# Substitutions in a minibinder against phosphoserine phosphatase

The target was a bacterial phosphoserine phosphatase.

Target sequence: MESNKKPIVALMYDFDKTLCTKDMQEYGFIPELGMTTADFWREANGLTDKDGMDGILAYMFMMVKMSRLHEVPITRQTLNKLGEGIEYFPGVKSWFDRISTYGESKGVQIEHYIVSSGVKEIIDGSEIAQFFKKIYACEFKYDYNGLIEWPKIAVNYTAKTQFLFRINKGVLDITTSSDKELNQYTPEVERRVPFSNMIYIGDGLTDVPCMKLVKVNGGQAIAVYNPEQENGINVAKNLIKDNRVNFACPANYEENSRLDNIVKTIIDKVKAVETLQRM

Starting minibinder: MKELVREFLEKAKRAVETDDRRELKRLIQEGDFLDLEVNAVAEELPDDDDEEAEEREELIEDANEIMVYIFFLQLALSESNREELRRAIRRAE

Predicted structure:
Amino acid sequence: MESNKKPIVALMYDFDKTLCTKDMQEYGFIPELGMTTADFWREANGLTDKDGMDGILAYMFMMVKMSRLHEVPITRQTLNKLGEGIEYFPGVKSWFDRISTYGESKGVQIEHYIVSSGVKEIIDGSEIAQFFKKIYACEFKYDYNGLIEWPKIAVNYTAKTQFLFRINKGVLDITTSSDKELNQYTPEVERRVPFSNMIYIGDGLTDVPCMKLVKVNGGQAIAVYNPEQENGINVAKNLIKDNRVNFACPANYEENSRLDNIVKTIIDKVKAVETLQRM
Amino acid sequence: MKELVREFLEKAKRAVETDDRRELKRLIQEGDFLDLEVNAVAEELPDDDDEEAEEREELIEDANEIMVYIFFLQLALSESNREELRRAIRRAE
Repeated sequence: MESNKKPIVALMYDFDKTLCTKDMQEYGFIPELGMTTADFWREANGLTDKDGMDGILAYMFMMVKMSRLHEVPITRQTLNKLGEGIEYFPGVKSWFDRISTYGESKGVQIEHYIVSSGVKEIIDGSEIAQFFKKIYACEFKYDYNGLIEWPKIAVNYTAKTQFLFRINKGVLDITTSSDKELNQYTPEVERRVPFSNMIYIGDGLTDVPCMKLVKVNGGQAIAVYNPEQENGINVAKNLIKDNRVNFACPANYEENSRLDNIVKTIIDKVKAVETLQRM
Repeated sequence: MKELVREFLEKAKRAVETDDRRELKRLIQEGDFLDLEVNAVAEELPDDDDEEAEEREELIEDANEIMVYIFFLQLALSESNREELRRAIRRAE
């Protein structure tokens, strides 16, 4: 029995409004630039609307430009420090160990991943960063002096699905060789994490392509909403109506929450299906 | 509420035995709505009164059963798992 290959269940999360209660820009990189939030986004959106610049590249370019124009240095360490101020939904800090422990008790290996359009360096500074096998998020290139210089990785909402295929095939790192391997045919039986073993957790507003990809291929897409906001449950009802998600529930990660029960039951299902297929 | 749960579970059990993909998809959606509503009612019940705490626990059990049948409907919708599911149901009978 110990020689049997354990199934892997991959949980993929958006970050903003999924694990933390606010959008990442509210944790303070814009005030560090000496701009109001409104002014920053007006300028960034202007690059998109007037010049056709990708929205993610636009905000990252604005960070570099304004850091230099206003002589406000932005380093990896200053961005990491902003991650210390993240406010989490209930139970998030204990969630990852609890779910991984549950998976081990059922003979299922659990992996956690971030797929976000937010700033990777801020997420890296979070209290929960150590739980993720990979954090796929927007990242800067730094100059010799450690200052942000250029976008290194930009994750727009349509590009997020690339990372699901990387997880599926086990081609996690971005290299010239891995991009070639990602495009090669891989038989379904050789896929490291089948889509049917994927759980995608997001707020449902910005993650539709990823949620649909997971759902259509037999995985589970879960929309979470902030129960303190009046519109949350109505968004959840619309996502169910449009067949975009498998489940919707409050963003509550505590033990015995609805989300806790759903995820644990999905793990049970994955194990049961594996057992049936061996028969 | 309990009658709606019973009716859903009966429909779901029968639908698992059929190849009606449209009915399977409809029931999954019905189950998702019912699951959301049952959990919302359960969360509003206080747990400091013996009668209401017992009702809350029963609603949670109902929601879990709804979820299990949603998974059975999903498996039945999958062609590769449909025959395996039918065999498992027959063995349990």

All structures and binding effects described here were computed, and none was measured in an experiment.

## The helix 3 edge and the surroundings of target R258

Step 1 made the substitution Q74Y in binder helix 3, where the glutamine had hydrogen-bonded to target Q220. The substitution was predicted to make the binder bind far worse, so the starting design remained the incumbent. The variant could not be placed reliably on the target, leaving no new contacts to inspect. A rigid aromatic ring may have been a poor fit for a site that accommodated a slimmer, flexible polar side chain.

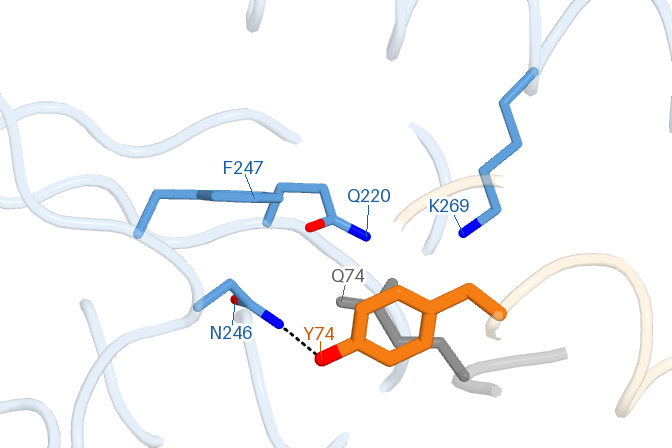
Binder Q74Y beside target Q220, N246, F247 and K269, with the old side chain in gray, the new one in orange and target residues in blue. The close-ups each come from a single predicted structure, whose polar contacts are dashed; some don't hold up in repeat predictions, and the text doesn't count them.

Step 2 combined A63Y in helix 3 with E84M in helix 4. Binder A63 had hydrogen-bonded through its backbone to target R258, while E84 had only grazed target L276 and Q277. After both substitutions, the predicted affinity was about the same, and neither was kept. Y63 retained the backbone bond and lay against R258, and M84 settled onto L276 and Q277. The added packing brought no evident net benefit.

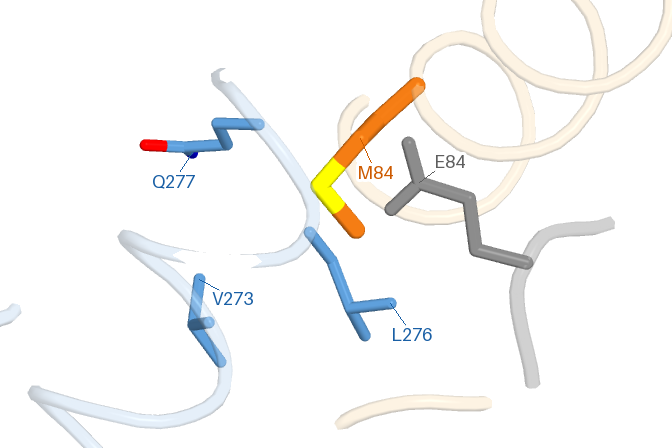
Binder E84M near target V273, L276 and Q277, with the old binder superimposed on the new pose.

Step 3 introduced N39A in helix 2, shortening an asparagine that had rested against target R258. The mutant was classed as roughly neutral for predicted affinity, and the incumbent stood. Alanine still touched R258, which suggested that the amide group contributed little in this design.

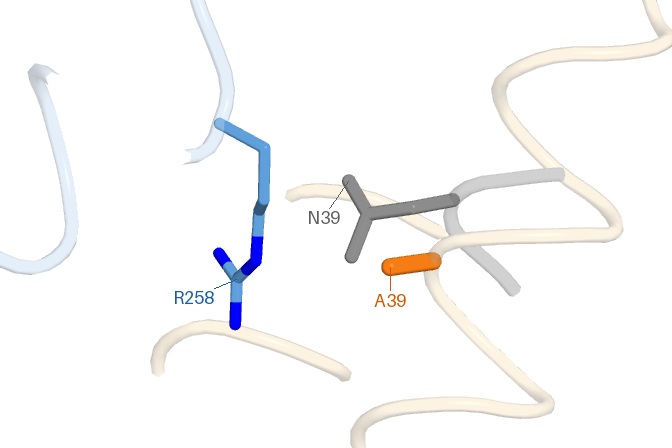
Binder N39A next to target R258.

## Helix 2 and the patch around target I240

Step 4 paired Q29Y with N64H. Binder Q29, in helix 2, had hydrogen-bonded to the backbone of target I240 and K241, and binder N64, in helix 3, to target R258. Together the substitutions made modelled binding far worse, and they were dropped. No trustworthy pose emerged. The rings may have failed to reproduce the hydrogen-bond geometry of the amides, but the damage could not be assigned to either position.

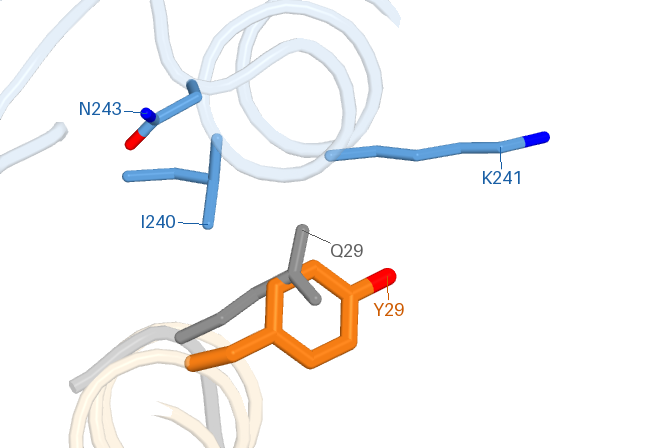
Binder Q29Y alongside target I240, K241 and N243.

Step 5 made L36S and N39L in helix 2. Binder L36 had nestled against target Y225, I233 and K237, and binder N39 against target R258. After this pair, the computed affinity was far lower, and the incumbent was unchanged. The complex was too uncertain to yield contacts. Since position 39 had tolerated alanine, the likelier cause was trading the hydrophobic L36 for a small polar serine, although a poor fit of leucine at 39 could not be excluded.

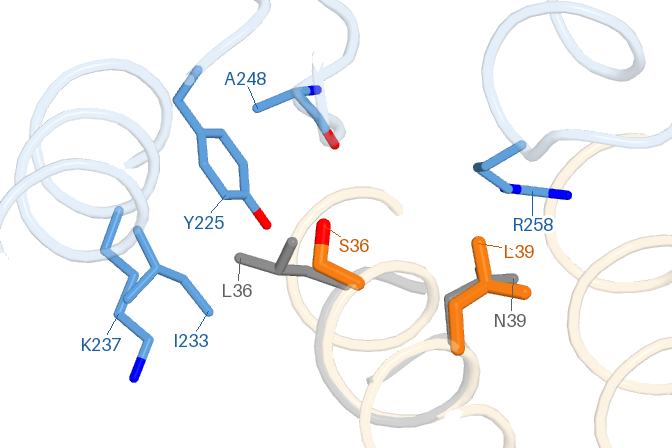
Binder L36S and N39L, overlaid on the earlier design's pose, with target Y225, I233, K237, A248 and R258.

Step 6 combined D35Y with L36D. Binder D35 had formed a salt bridge with target R258, next to the contacts of binder L36 with target Y225, I233 and K237. The prediction classed this mutant as strongly affinity-reducing, and it was set aside. It had no dependable bound arrangement. Tyrosine could not supply the negative charge of the salt bridge, and aspartate at 36 would be costly to strip of water against a largely nonpolar patch. Either might have explained the loss.

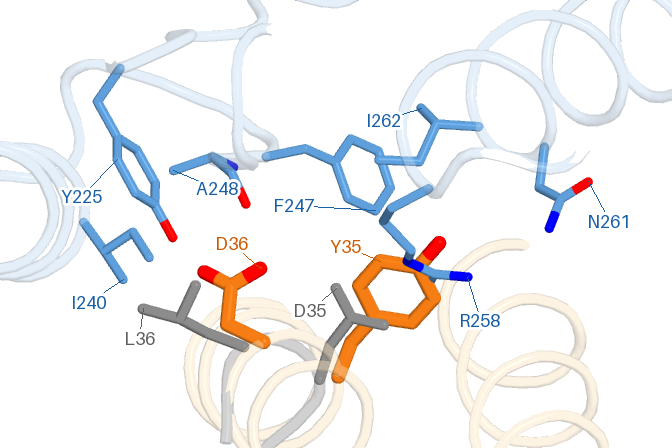
Binder D35Y and L36D, placed on the earlier design's pose, among target residues including Y225, I240, F247, A248 and R258.

Step 7 made D32Q alone, at a helix 2 position where aspartate had leaned on target I240. The substitution was predicted to make the binder bind far better, and this design became the incumbent. Q32 kept the I240 contact, reached target N246 and hydrogen-bonded to its backbone. Binder L36 also gained a contact with target A236. Glutamine is longer than aspartate, carries no charge and can donate hydrogen bonds, which probably suited a site where a hydrophobic side chain lay beside exposed polar groups.

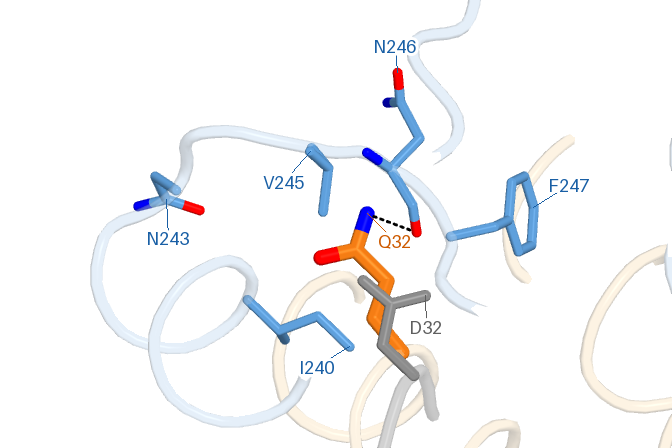
Binder D32Q with target I240, N243, V245, N246 and F247.

## Contacts around target F247 and R258

Step 8 added F33L and I70Y to the incumbent, which now carried D32Q. Binder F33, in helix 2, had covered target K237, I240 and K241, and binder I70, in helix 3, had sat against target F247. After the substitutions, the expected affinity was lower, and they were not retained. L33 still touched I240 and K241 but no longer K237, while Y70 stayed on F247 and added a hydrogen bond to target N246. The smaller surface of leucine may have cost more than that bond returned, though the effects were not separated.

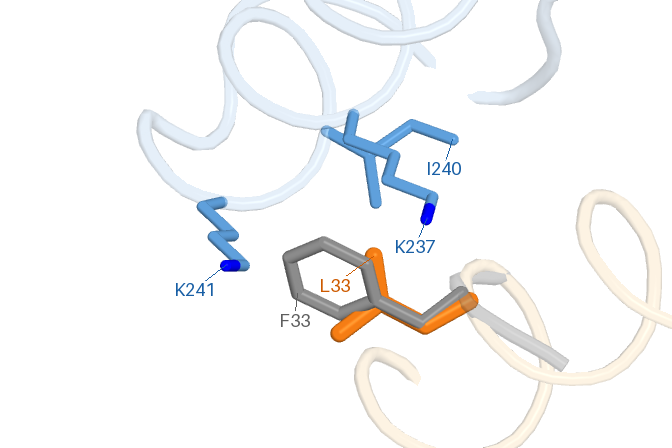
Binder F33L facing target K237, I240 and K241.

Step 9 tested A63W, replacing the binder alanine whose backbone had bonded to target R258. The mutant was computed to be strongly affinity-reducing and was discarded. Tryptophan lay against R258, but the backbone hydrogen bond was gone. Size alone seemed an incomplete explanation, because tyrosine had been tolerated in step 2, albeit in a different background. The broader indole may have displaced the arginine from its bonding position.

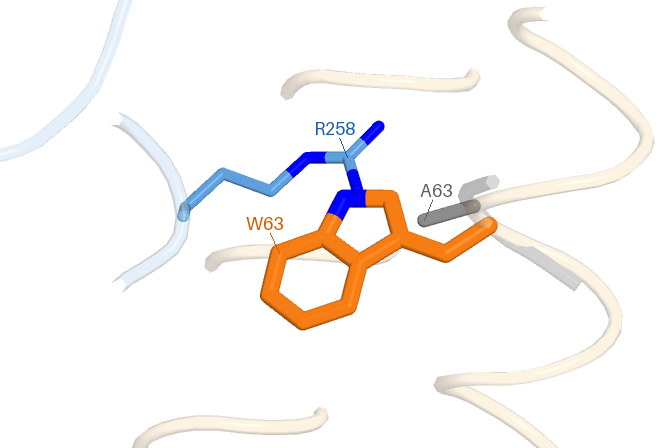
Binder A63W beside target R258.

Step 10 joined Q29F with F71Q. Binder Q29 had bonded to the backbone of target I240 and K241, and binder F71, in helix 3, had been seated among target Q220, F247, T265, I266 and K269. The pair made predicted binding far worse, leaving the incumbent in place.

F29 touched target N243 but lacked the backbone bonds, and Q71 kept only the K269 contact. New packing of binder M67, L75 and E84 against target N261, K269 and Q277, respectively, did not compensate. Both the removal of a ring from a largely hydrophobic patch and the loss of a hydrogen-bond donor at 29 were plausible causes.

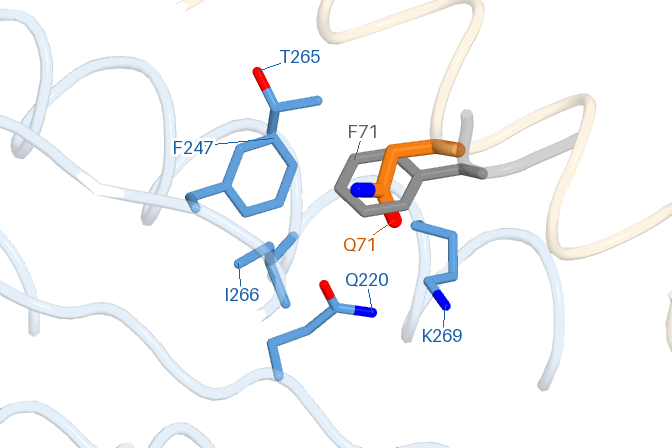
Binder F71Q among target Q220, F247, T265, I266 and K269.

Step 11 made Q32R and A63L. Binder Q32 had touched target I240 and N246 and bonded to the N246 backbone, while binder A63 had its backbone bond to target R258. With both substitutions, the modelled affinity was lower, and neither was carried forward.

R32 preserved the N246 interactions but left I240 and brought a positive charge close to target K215. L63 kept its backbone bond and pressed against R258. Elsewhere, binder Q29 lost its bond to the target K241 backbone, and binder N64 lost its bond to R258. Charge repulsion and these disturbed neighbours may each have contributed.

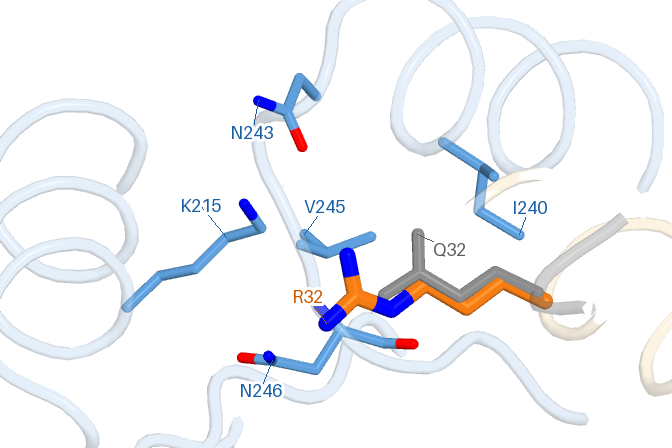
Binder Q32R with target K215, I240, N243, V245 and N246.

Step 12 combined M67R with E84N. Binder M67, in helix 3, had lain across target F247, I262 and T265, and binder E84 had contacted target L276. The mutant was classed as sharply reducing predicted affinity and was rejected. Its position on the target could not be established. Forcing a charged arginine into the mostly nonpolar site of the methionine seemed the likelier cause, although E84N was not tested alone.

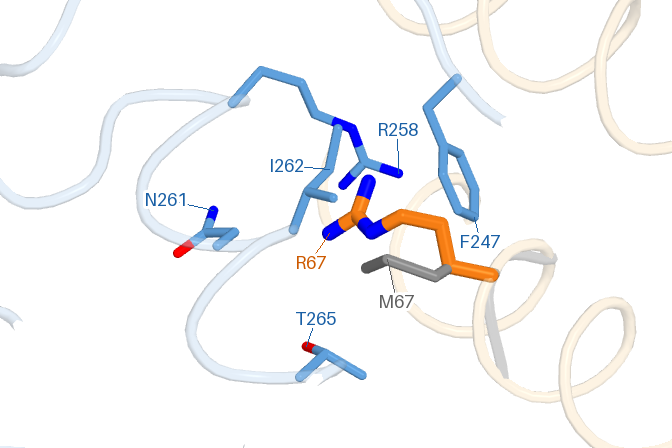
Binder M67R, superimposed on the earlier design's pose, with target F247, R258, N261, I262 and T265.

Step 13 introduced I60T in helix 3, where isoleucine had only brushed target N261. The design was predicted to bind about as well as before, and the incumbent was retained. Threonine made similarly marginal contact with N261, so this position probably lay too far toward the rim for the change to matter.

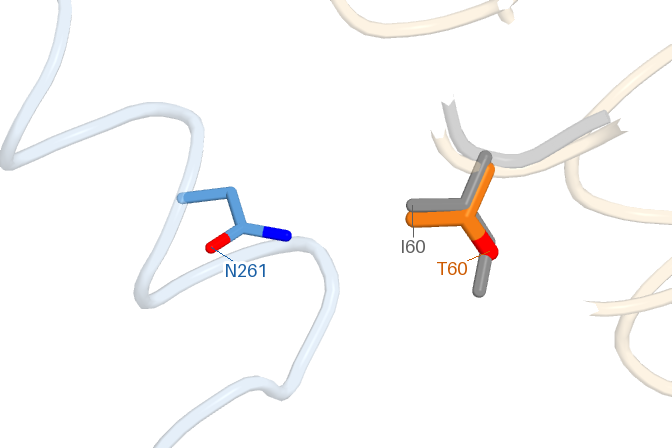
Binder I60T near target N261.

## Charged and polar contacts along helices 2 and 3

Step 14 paired D35M with L36D. In the incumbent, binder D35 had its salt bridge to target R258, and binder L36 was in contact with target I233, A236, K237, I240 and A248. After the substitutions, the predicted affinity was far lower, and they were dropped. No credible pose was obtained. As in step 6, the likely costs were a lost charge pair and a carboxylate on a hydrophobic surface. Every variant lacking L36 had fared badly, but each had also carried another substitution.

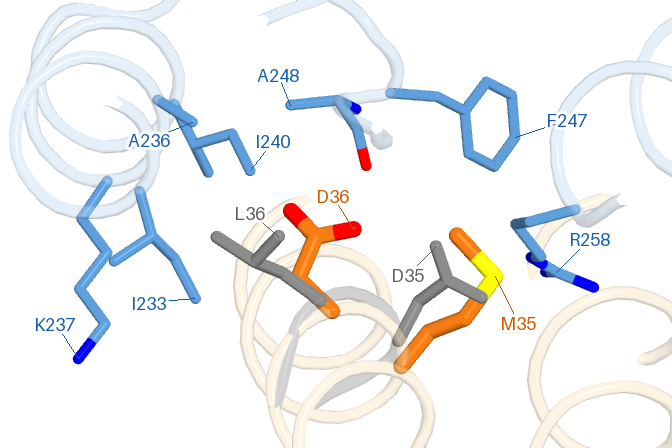
Binder D35M and L36D, overlaid on the earlier design's pose, with target I233, A236, K237, I240, F247, A248 and R258.

Step 15 tested A63K, again at the binder alanine whose backbone had bonded to target R258. The prediction put this mutant in the strongly affinity-reducing class, and the incumbent stood. Lysine kept the backbone bond and lay along R258, but this brought like charges together, and binder N64 lost its hydrogen bond to that arginine. Repulsion probably unsettled the polar contacts around R258.

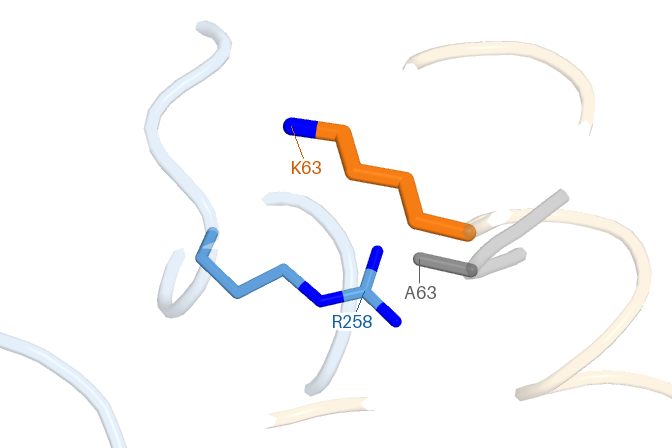
Binder A63K next to target R258.

Step 16 combined Q29H with Q74E. Binder Q29 had hydrogen-bonded to the backbone of target I240 and K241, and binder Q74 to target Q220. The pair was predicted to make the binder bind better, and the variant became the incumbent.

H29 preserved the backbone bonds and added packing against target K241 and N243. E74 maintained the Q220 bond, while binder Q32 lost its bond to the target N246 backbone, suggesting that this bond was not essential. Histidine may have helped by offering a compact ring that could still donate a hydrogen bond. Glutamate, unlike tyrosine, kept roughly the shape of glutamine. Neither substitution could be credited alone.

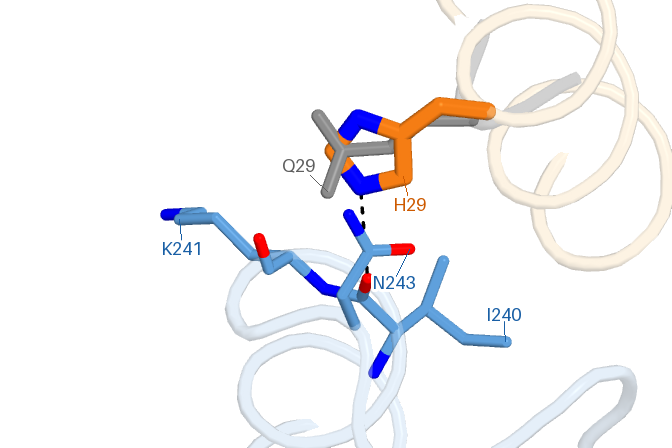
Binder Q29H alongside target I240, K241 and N243.

## The whole interface

The best design carried Q29H, D32Q and Q74E. It was predicted to bind far better than the starting design, and its interface was modelled with confidence.

Final sequence: MKELVREFLEKAKRAVETDDRRELKRLIHEGQFLDLEVNAVAEELPDDDDEEAEEREELIEDANEIMVYIFFLELALSESNREELRRAIRRAE

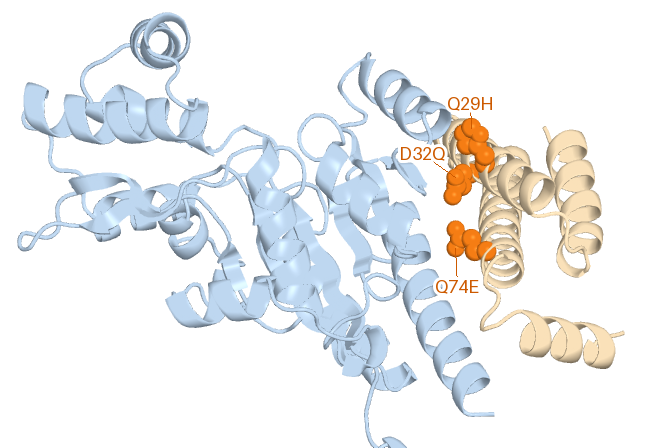
The whole final complex, with the target in pale blue, the binder in pale orange and the side chains changed by Q29H, D32Q and Q74E as orange spheres.

The predictions favored hydrophobic side chains at the centre of the interface. Binder F33 and L36 covered the surface around target K237 and I240, while binder M67, I70 and F71 covered target F247 and the neighbouring helix. Variants with a smaller residue at 33, or polar or charged residues at 36, 67 or 71, lost predicted affinity, although all of that evidence came from paired substitutions.

Around this centre, the predictions favored well-fitted polar groups. The clearest gain came from a neutral glutamine at binder 32, reaching target N246. Histidine at binder 29 and glutamate at 74 were favored as a pair, bonding to the target I240 and K241 backbone and to target Q220, respectively. Target R258 appeared well served by an acidic D35, an amide at 64 and an undisturbed backbone bond from 63, where alanine sufficed. Binder positions 39 and 60 tolerated smaller side chains. The predictions argued against tyrosine at 74, tryptophan or lysine at 63 and, less certainly, a positive charge at 32 near target K215.